Side-chain edits to an antibody Fv against a LuxR-related regulator

An arginine near the target's C-terminus marked the binding site, lying in a helix between leucines and offering a positive charge amid nonpolar surface. The target was a LuxR C-terminal-related transcriptional regulator from Streptomycetaceae, possibly a single domain of it. All structures and outcomes described here were computed, so they are plausible predictions that no experiment has checked.

Target sequence: MTHDHLDRLRIAADRTKGLSRRRAEVLDLIGKDFSNQEIAALLQIEERTVKAHTAALFEQLGVGSRIQLAQAALLCRLEDCT

Starting Fv: VH: EVQLVESGGGLVQPGGSLRLSCAASGFDIGRADIHWVRQAPGKGLEWLGEIFAKIGTTDYADSVKGRFTISADTSKNTAYLQMNSLRAEDTAVYYCARSLGSFSRKYFDYWGQGTLVTVSS VL: DIQMTQSPSSLSASVGDRVTITCRASQDIDDDLAWYQQKPGKAPKLLIYSASTLQSGVPSRFSGSGSGTDFTLTISSLQPEDFATYYCQQGYDRRPTFGQGTKVEIK

The two are predicted to dock like this:
């Protein structure tokens, strides 16, 4: 893992403090390896709403992939950043 | 069908140890947080601690920290509660429960039926 | 820890009555509150989460309201199977805590 990659993940993990509750829930479930369809069912919302939340998470956390979202969520649990 | 089944309860003397198991089926414990909650006879519910089995992170209530240890084996889809230095006030029904939220909205959608631990001379 | 205080500790009611139970948090917990029903010898059962959202399979006579520090569970028309103990629980911080319980007894 490069220095820049880890720095981006640490910044993303810190930014989780500013997430809306719904987006924090979506991020947490992404970190638990749930698909958008599974998240939609669990949260009782439409899959398109989950996709919209996921798109907003990319922007708010400054990451470019679902894998990076999951890594940020897991880093947050390891470092207790909530 | 989501199920949690506790086992390992029984009678133990003060100062003794006991290990409880929480066998999960119908979901992968690596996709959830597993919690331990106890209820002394005639009393309310007391949260004891949690584990996120995917990465092994735990947290504990102050009342049991240092005496109780939570662990998990994802290959067996089972969580464990190791209880040491048991006291009479640890007498309770012990439940395991699942939550899906870890940042916020920690609520327990499935519970086991509980296992009784009696700590008595 | 966030303290959760329920009121009343117990109540007596008849089938068909409207029952109201309150729960107060020691600090603002937004709407991160759950309600559980527990019958003797059984595990708790989730009724309501996020203060007002019914869990799947829960009868519509159960409702929840509130945000911040003050929350209410209402049973609009009490049924024989609703005689039980009810607990609130905050899910706001990392260490969840429960109210002391409210026992609903047959009058």
């Amino acid at each position: 893992m490069t220095h820049d990659h880890l720095d981006r993940l640490r910044i993303a993990a810190d930014r989780t403090k500013g997430l809306s509750r719904r987006r924090a829930e979506v991020l947490d479930l992404i970190g638990k390896d749930f698909s958008n369809q599974e998240i939609a069912a669990l949260l009782q919302i439409e899959e398109r709403t989950v996709k919209a939340h996921t798109a907003a998470l990319f922007e708010q956390l400054g990451v470019g992939s679902r894998i990076q979202l999951a890594q940020a969520a897991l880093l947050c649990r390891l470092e207790d950043c909530t | 069908e989501v199920q949690l089944v506790e086992s390992g309860g029984g009678l133990v003397q003060p100062g003794g140890s006991l290990r409880l198991s929480c066998a999960a089926s119908g979901f992968d414990i690596g996709r959830a947080d597993i919690h331990w909650v106890r209820q002394a006879p005639g009393k309310g519910l007391e949260w004891l601690g949690e584990i996120f089995a995917k990465i092994g992170t735990t947290d504990y209530a102050d009342s049991v920290k240092g005496r109780f240890t939570i662990s998990a084996d994802t290959s067996k889809n089972t969580a464990y509660l190791q209880m040491n230095s048991l006291r009479a006030e640890d007498t309770a029904v012990y439940y395991c429960a699942r939550s899906l939220g870890s940042f916020s909205r920690k609520y327990f959608d499935y519970w086991g039926q509980g296992t009784l631990v009696t700590v008595s001379s | 820890d966030i303290q959760m205080t329920q009121s009343p500790s117990s109540l007596s009611a008849s089938v068909g009555d409207r029952v109201t139970i309150t729960c107060r948090a020691s600090q603002d917990i937004d709407d991160d509150l759950a309600w559980y029903q527990q019958k003797p010898g059984k595990a708790p059962k989730l009724l309501i989460y996020s203060a007002s959202t019914l869990q799947s399979g829960v009868p519509s006579r159960f409702s929840g309201s509130g945000s911040g520090t003050d929350f209410t569970l209402t049973i609009s028309s009490l049924q024989p199977e609703d005689f039980a103990t009810y607990y609130c629980q905050q899910g706001y911080d990392r260490r969840p805590t429960f109210g002391q319980g409210t026992k609903v007894e047959i009058k």

HC and LC denote the binder's heavy and light chains, each numbered sequentially rather than by an antibody scheme. The arginine above was target R77. Each step was made on the best design so far and compared with it.

Step 1, HC L100F with HC F103R against the target: predicted favorable. In CDR-H3, F100 kept the leucine's backbone hydrogen bond to target K32 and its contact with L42, and the larger ring also reached F34. R103 gave up the phenylalanine's packing against target D28 and T82, but stayed against A24 and formed a backbone hydrogen bond to D28. Either edit could have supplied the gain, and both were carried forward.

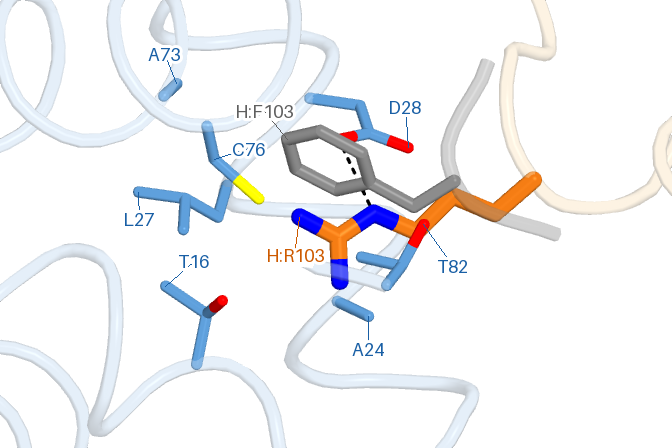
HC F103R near target A24, D28 and T82, with the old side chain gray, the new one orange and target residues blue. The close-ups each come from a single predicted structure, whose polar contacts are dashed; the text counts only contacts that most of the models share.

In step 2, the predicted interaction between the target and the HC D33G variant suffered greatly. The CDR-H1 aspartate had formed salt bridges with target K32 and R77. With glycine, the model could not place the binder reliably, suggesting that this charge pairing anchored the complex.

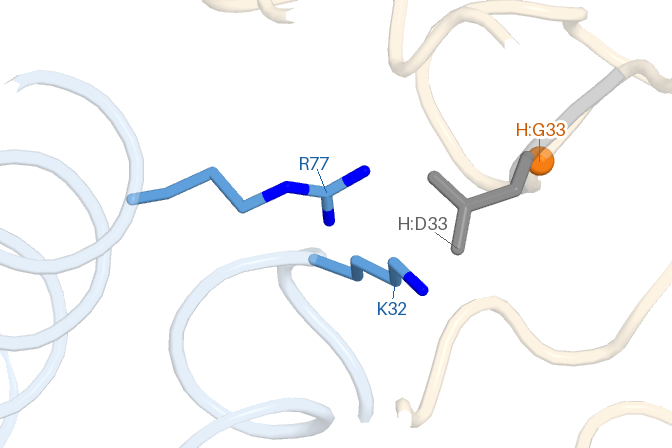
HC D33G, laid onto the earlier design's pose, with target K32 and R77.

At step 3, the variant with HC D33N and HC I55D was predicted to bind far less tightly than the best design so far. Neutral N33 lost the salt bridges and only grazed target K32. In CDR-H2, I55 had rested against target L74, R77 and L78; D55 kept L74 and paired with R77, but left L78. HC F52 and K54 also lost contact with L74. A new salt bridge apparently could not offset these losses.

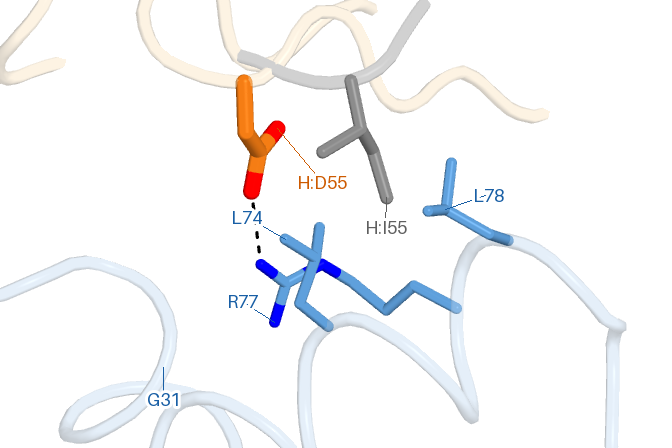
HC I55D with target L74, R77 and L78.

The short version for step 4, HC R31S with LC Y92R: likely much worse binding. In CDR-H1, R31 had formed a salt bridge with target E38, lain against F34 and hydrogen-bonded to the backbone of target D33. In CDR-L3, Y92 had touched target R21. No dependable complex emerged. Serine was probably too short to replace the arginine, and R92 may have repelled R21, but the effects could not be separated.

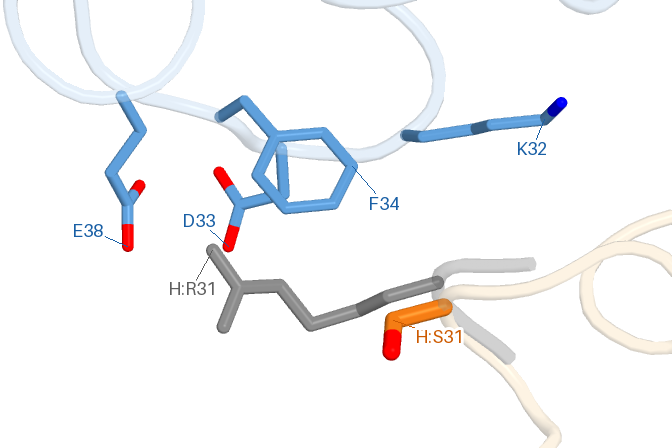
HC R31S, laid onto the earlier design's pose, with target D33, F34 and E38.

In step 5, HC I55L with HC R103F was expected to lower affinity for the target. L55 kept target L74 and L78 but lost R77. The restored F103 exchanged the backbone hydrogen bond to target D28 for broad packing against A24, L27, D28, A73, C76 and T82. Elsewhere, HC S104 lost a hydrogen bond to target E25, and HC D33 came close to the like-charged target D28. More packing at one position thus did not ensure a better design.

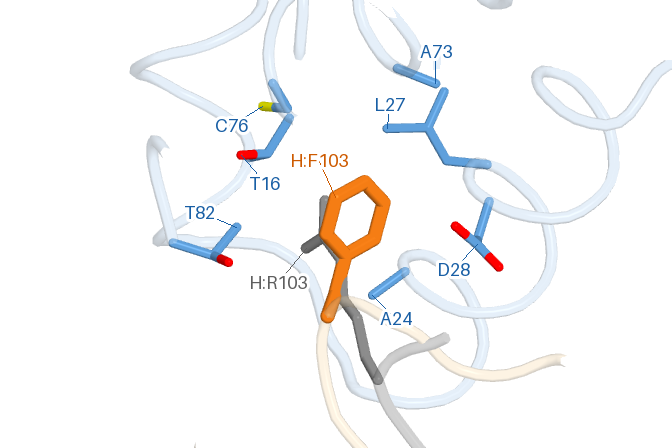
HC R103F with target A24, L27, D28, A73, C76 and T82.

All told, the HC F52L variant of step 6 was predicted to bind about as strongly as the best design so far. In CDR-H2, leucine kept the phenylalanine's contacts with target K32 and R77 but no longer reached L74. A smaller hydrophobic side chain seemed sufficient, though F52 was retained.

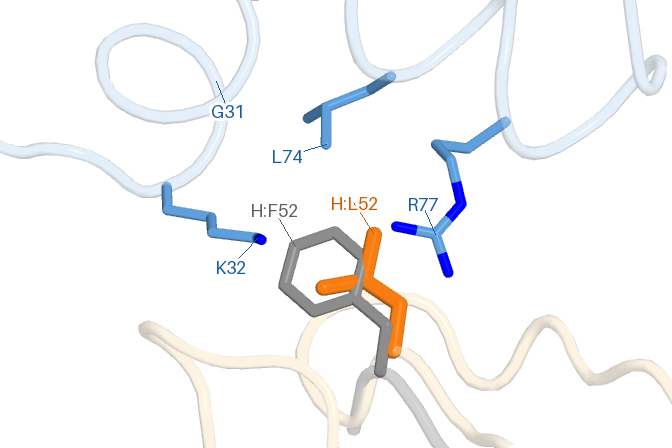
HC F52L with target K32, L74 and R77.

Step 7, HC D33T against the target: predicted to be strongly unfavorable. Threonine could offer a hydrogen bond but no charge to replace the salt bridges with target K32 and R77, and the model found no reliable binding arrangement. Polarity alone appeared inadequate here.

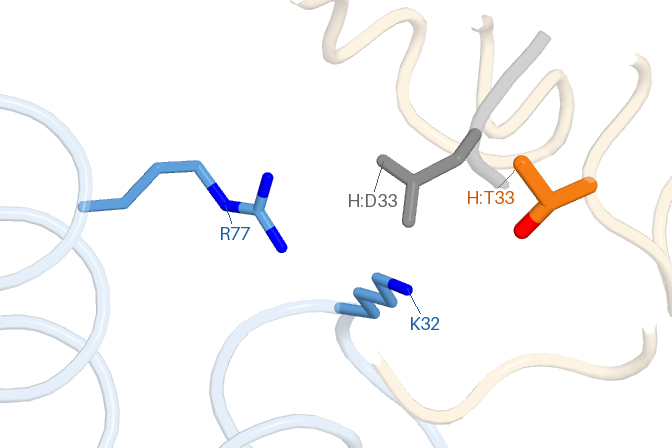
HC D33T with target K32 and R77.

In step 8, the modelled interaction between the target and the HC R31Q variant suffered severely. Glutamine is fairly long and polar, but cannot form the arginine's salt bridge with target E38, and the binder's placement became uncertain. This single edit pointed to a need for the charge or reach of R31.

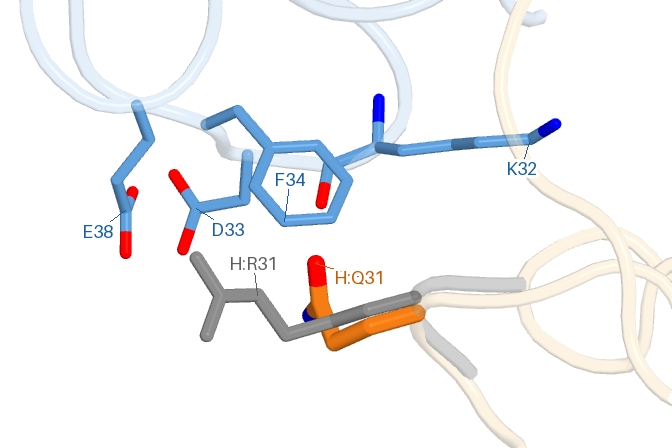
HC R31Q, laid onto the earlier design's pose, with target D33, F34 and E38.

At step 9, the HC G101L variant was predicted to bind more tightly than the best design so far. The CDR-H3 glycine had only brushed target K32, whereas leucine settled against E25, D28 and L29. It probably filled vacant space along that helix and buried nonpolar surface. LC D31 also regained a salt bridge with target R21 that had been lost in step 1. The edit was carried forward.

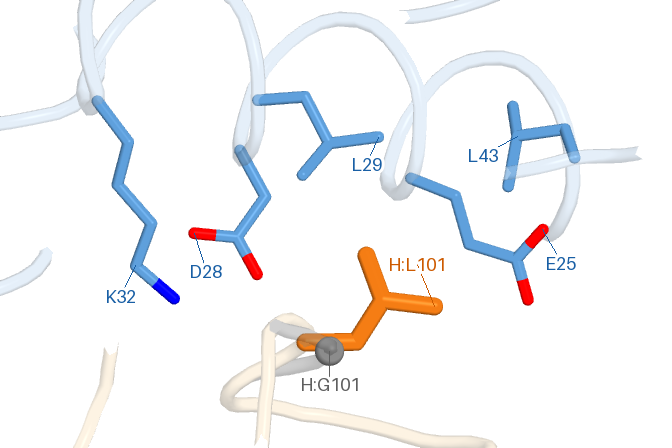
HC G101L with target E25, D28, L29 and K32.

The short version for step 10, HC S102E with HC R105H: likely no change in binding. In CDR-H3, E102 kept the backbone hydrogen bond to target D28 and traded the serine's hydrogen bonds with K32 and R77 for a salt bridge to R77, but put its charge near acidic D28. H105 replaced a salt bridge to target E25 with a hydrogen bond, while relieving like-charge proximity to R21 and R22. Gains and losses may have cancelled, and neither edit was kept.

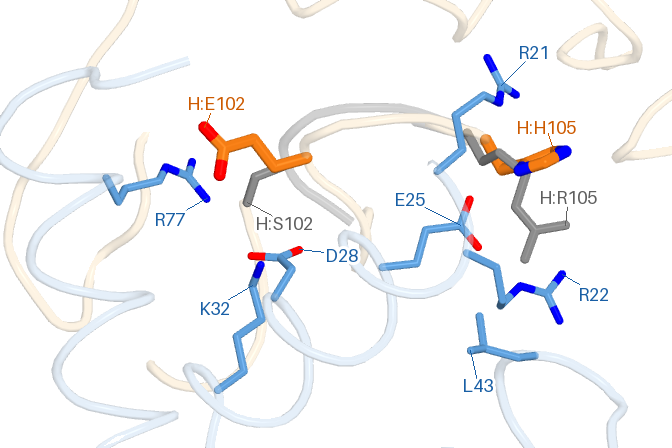
HC S102E and HC R105H with target R21, R22, E25, D28, K32 and R77.

In step 11, HC A32W with HC T57Y was expected to raise affinity for the target. The CDR-H1 alanine had made no lasting contact, but tryptophan reached target F34 and L42, while HC F100 left F34 and gained L29. In CDR-H2, T57 had touched target L78; Y57 lay against R77 instead. HC R103 also gained a hydrogen bond to the backbone of target C76. Aromatic rings plausibly suited both the hydrophobic patch and the arginine, although neither edit was tested alone. Both were carried forward.

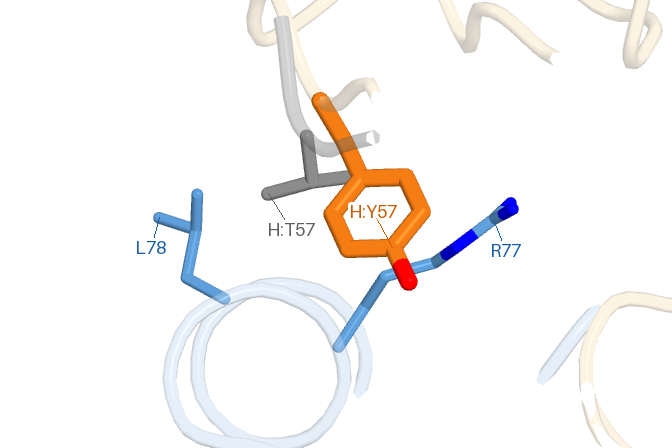
HC T57Y with target R77 and L78.

All told, the HC F100D variant of step 12 was predicted to bind far more weakly. F100 had nestled against target L29 and L42 and made a backbone hydrogen bond to K32, whereas aspartate held no stable contact. A short, charged side chain was presumably a poor match for these leucines.

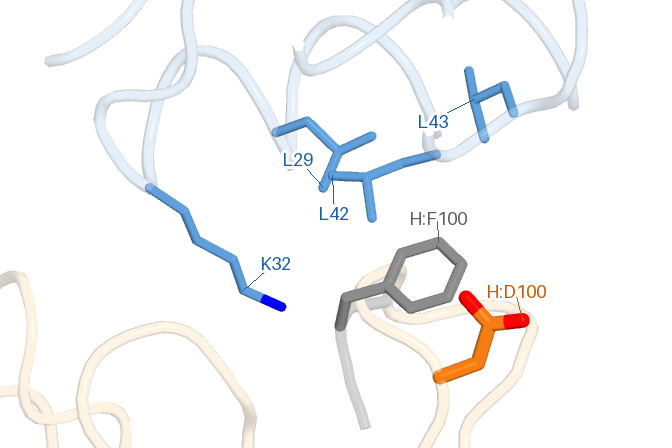
HC F100D with target L29, K32 and L42.

Step 13, LC D30N against the target: no appreciable effect predicted. This CDR-L1 aspartate had formed a salt bridge with target R21 in the starting design, but by now only skimmed it, as did asparagine. Its charge seemed dispensable, and the edit was not kept.

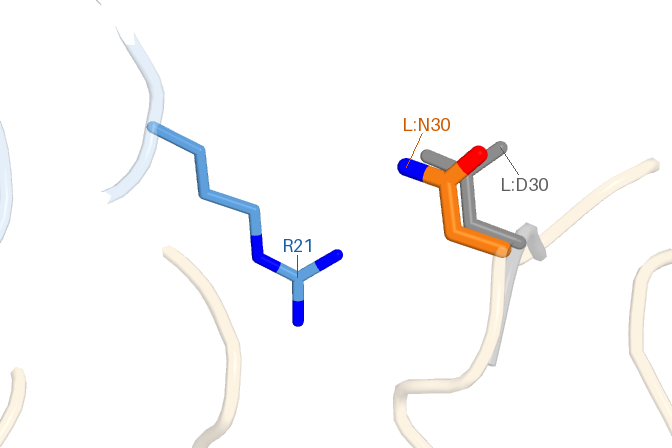
LC D30N with target R21.

In step 14, the predicted interaction between the target and the variant with HC I55Y and HC F100Y suffered. Y100 preserved the phenylalanine's contacts and added a hydrogen bond to the backbone of target L42. Y55 kept target L74 but lost R77 and L78, and HC F52 lost L74. The contacts suggested a poor fit for the bulky ring at HC position 55, though the pairing left this unproven.

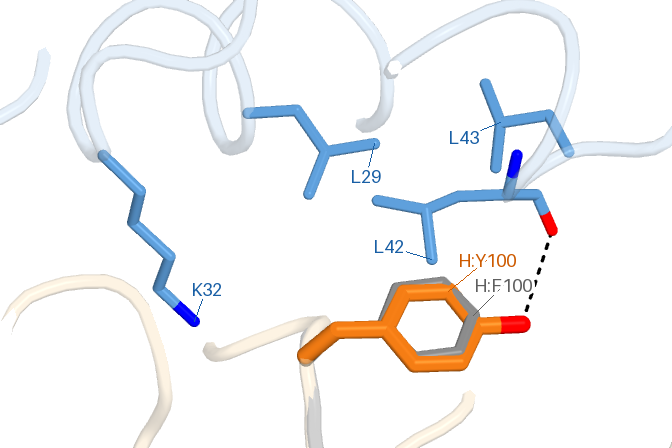
HC F100Y with target L29, K32 and L42.

At step 15, the variant with HC D33N and HC Y57S was predicted to bind much less tightly than the best design so far. N33 retained only a hydrogen bond to target K32 in place of the salt bridges. S57 hydrogen-bonded to target R77 where the ring had lain against it, and HC S102 lost its hold on R77. Loss of the aspartate's charge was the likeliest cause, consistent with every other replacement there.

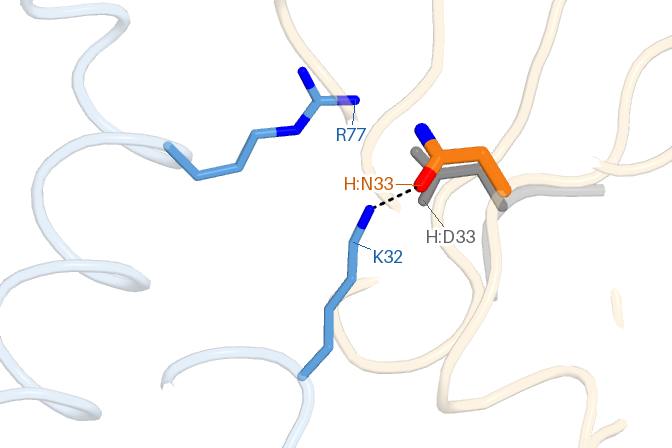
HC D33N with target K32 and R77.

The best design overall came from step 11 and carried HC A32W, T57Y, L100F, G101L and F103R. It was predicted to bind far better than the starting design, with a confidently modelled interface.

Final Fv: VH: EVQLVESGGGLVQPGGSLRLSCAASGFDIGRWDIHWVRQAPGKGLEWLGEIFAKIGYTDYADSVKGRFTISADTSKNTAYLQMNSLRAEDTAVYYCARSFLSRSRKYFDYWGQGTLVTVSS VL: DIQMTQSPSSLSASVGDRVTITCRASQDIDDDLAWYQQKPGKAPKLLIYSASTLQSGVPSRFSGSGSGTDFTLTISSLQPEDFATYYCQQGYDRRPTFGQGTKVEIK

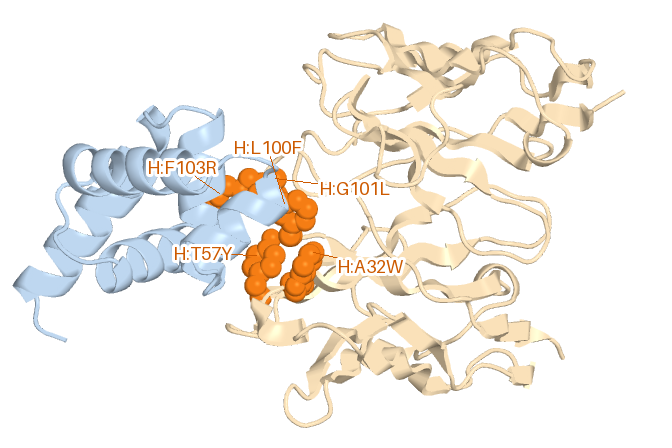
The final complex, with the target pale blue, the binder pale orange and side chains that differ from the start as orange spheres.

The predictions favored a binder anchored by complementary charges in CDR-H1: aspartate at HC position 33 for target K32 and R77, and arginine at HC position 31 for target E38 and F34. They also favored hydrophobic cover of target L29, F34 and L42, with leucine at HC position 101 and, on evidence partly from paired edits, phenylalanine at 100 and tryptophan at 32. Around target C76, R77 and L78, the preferred combination was HC I55, Y57 and R103, although none was tested alone. HC F52L, LC D30N and the HC S102E and R105H pair were tolerated without predicted gain. The changes to avoid were neutralizing either CDR-H1 anchor, placing an acid against the leucines at HC position 100 and, less certainly, replacing HC I55 with a side chain that covered less of target L74, R77 and L78.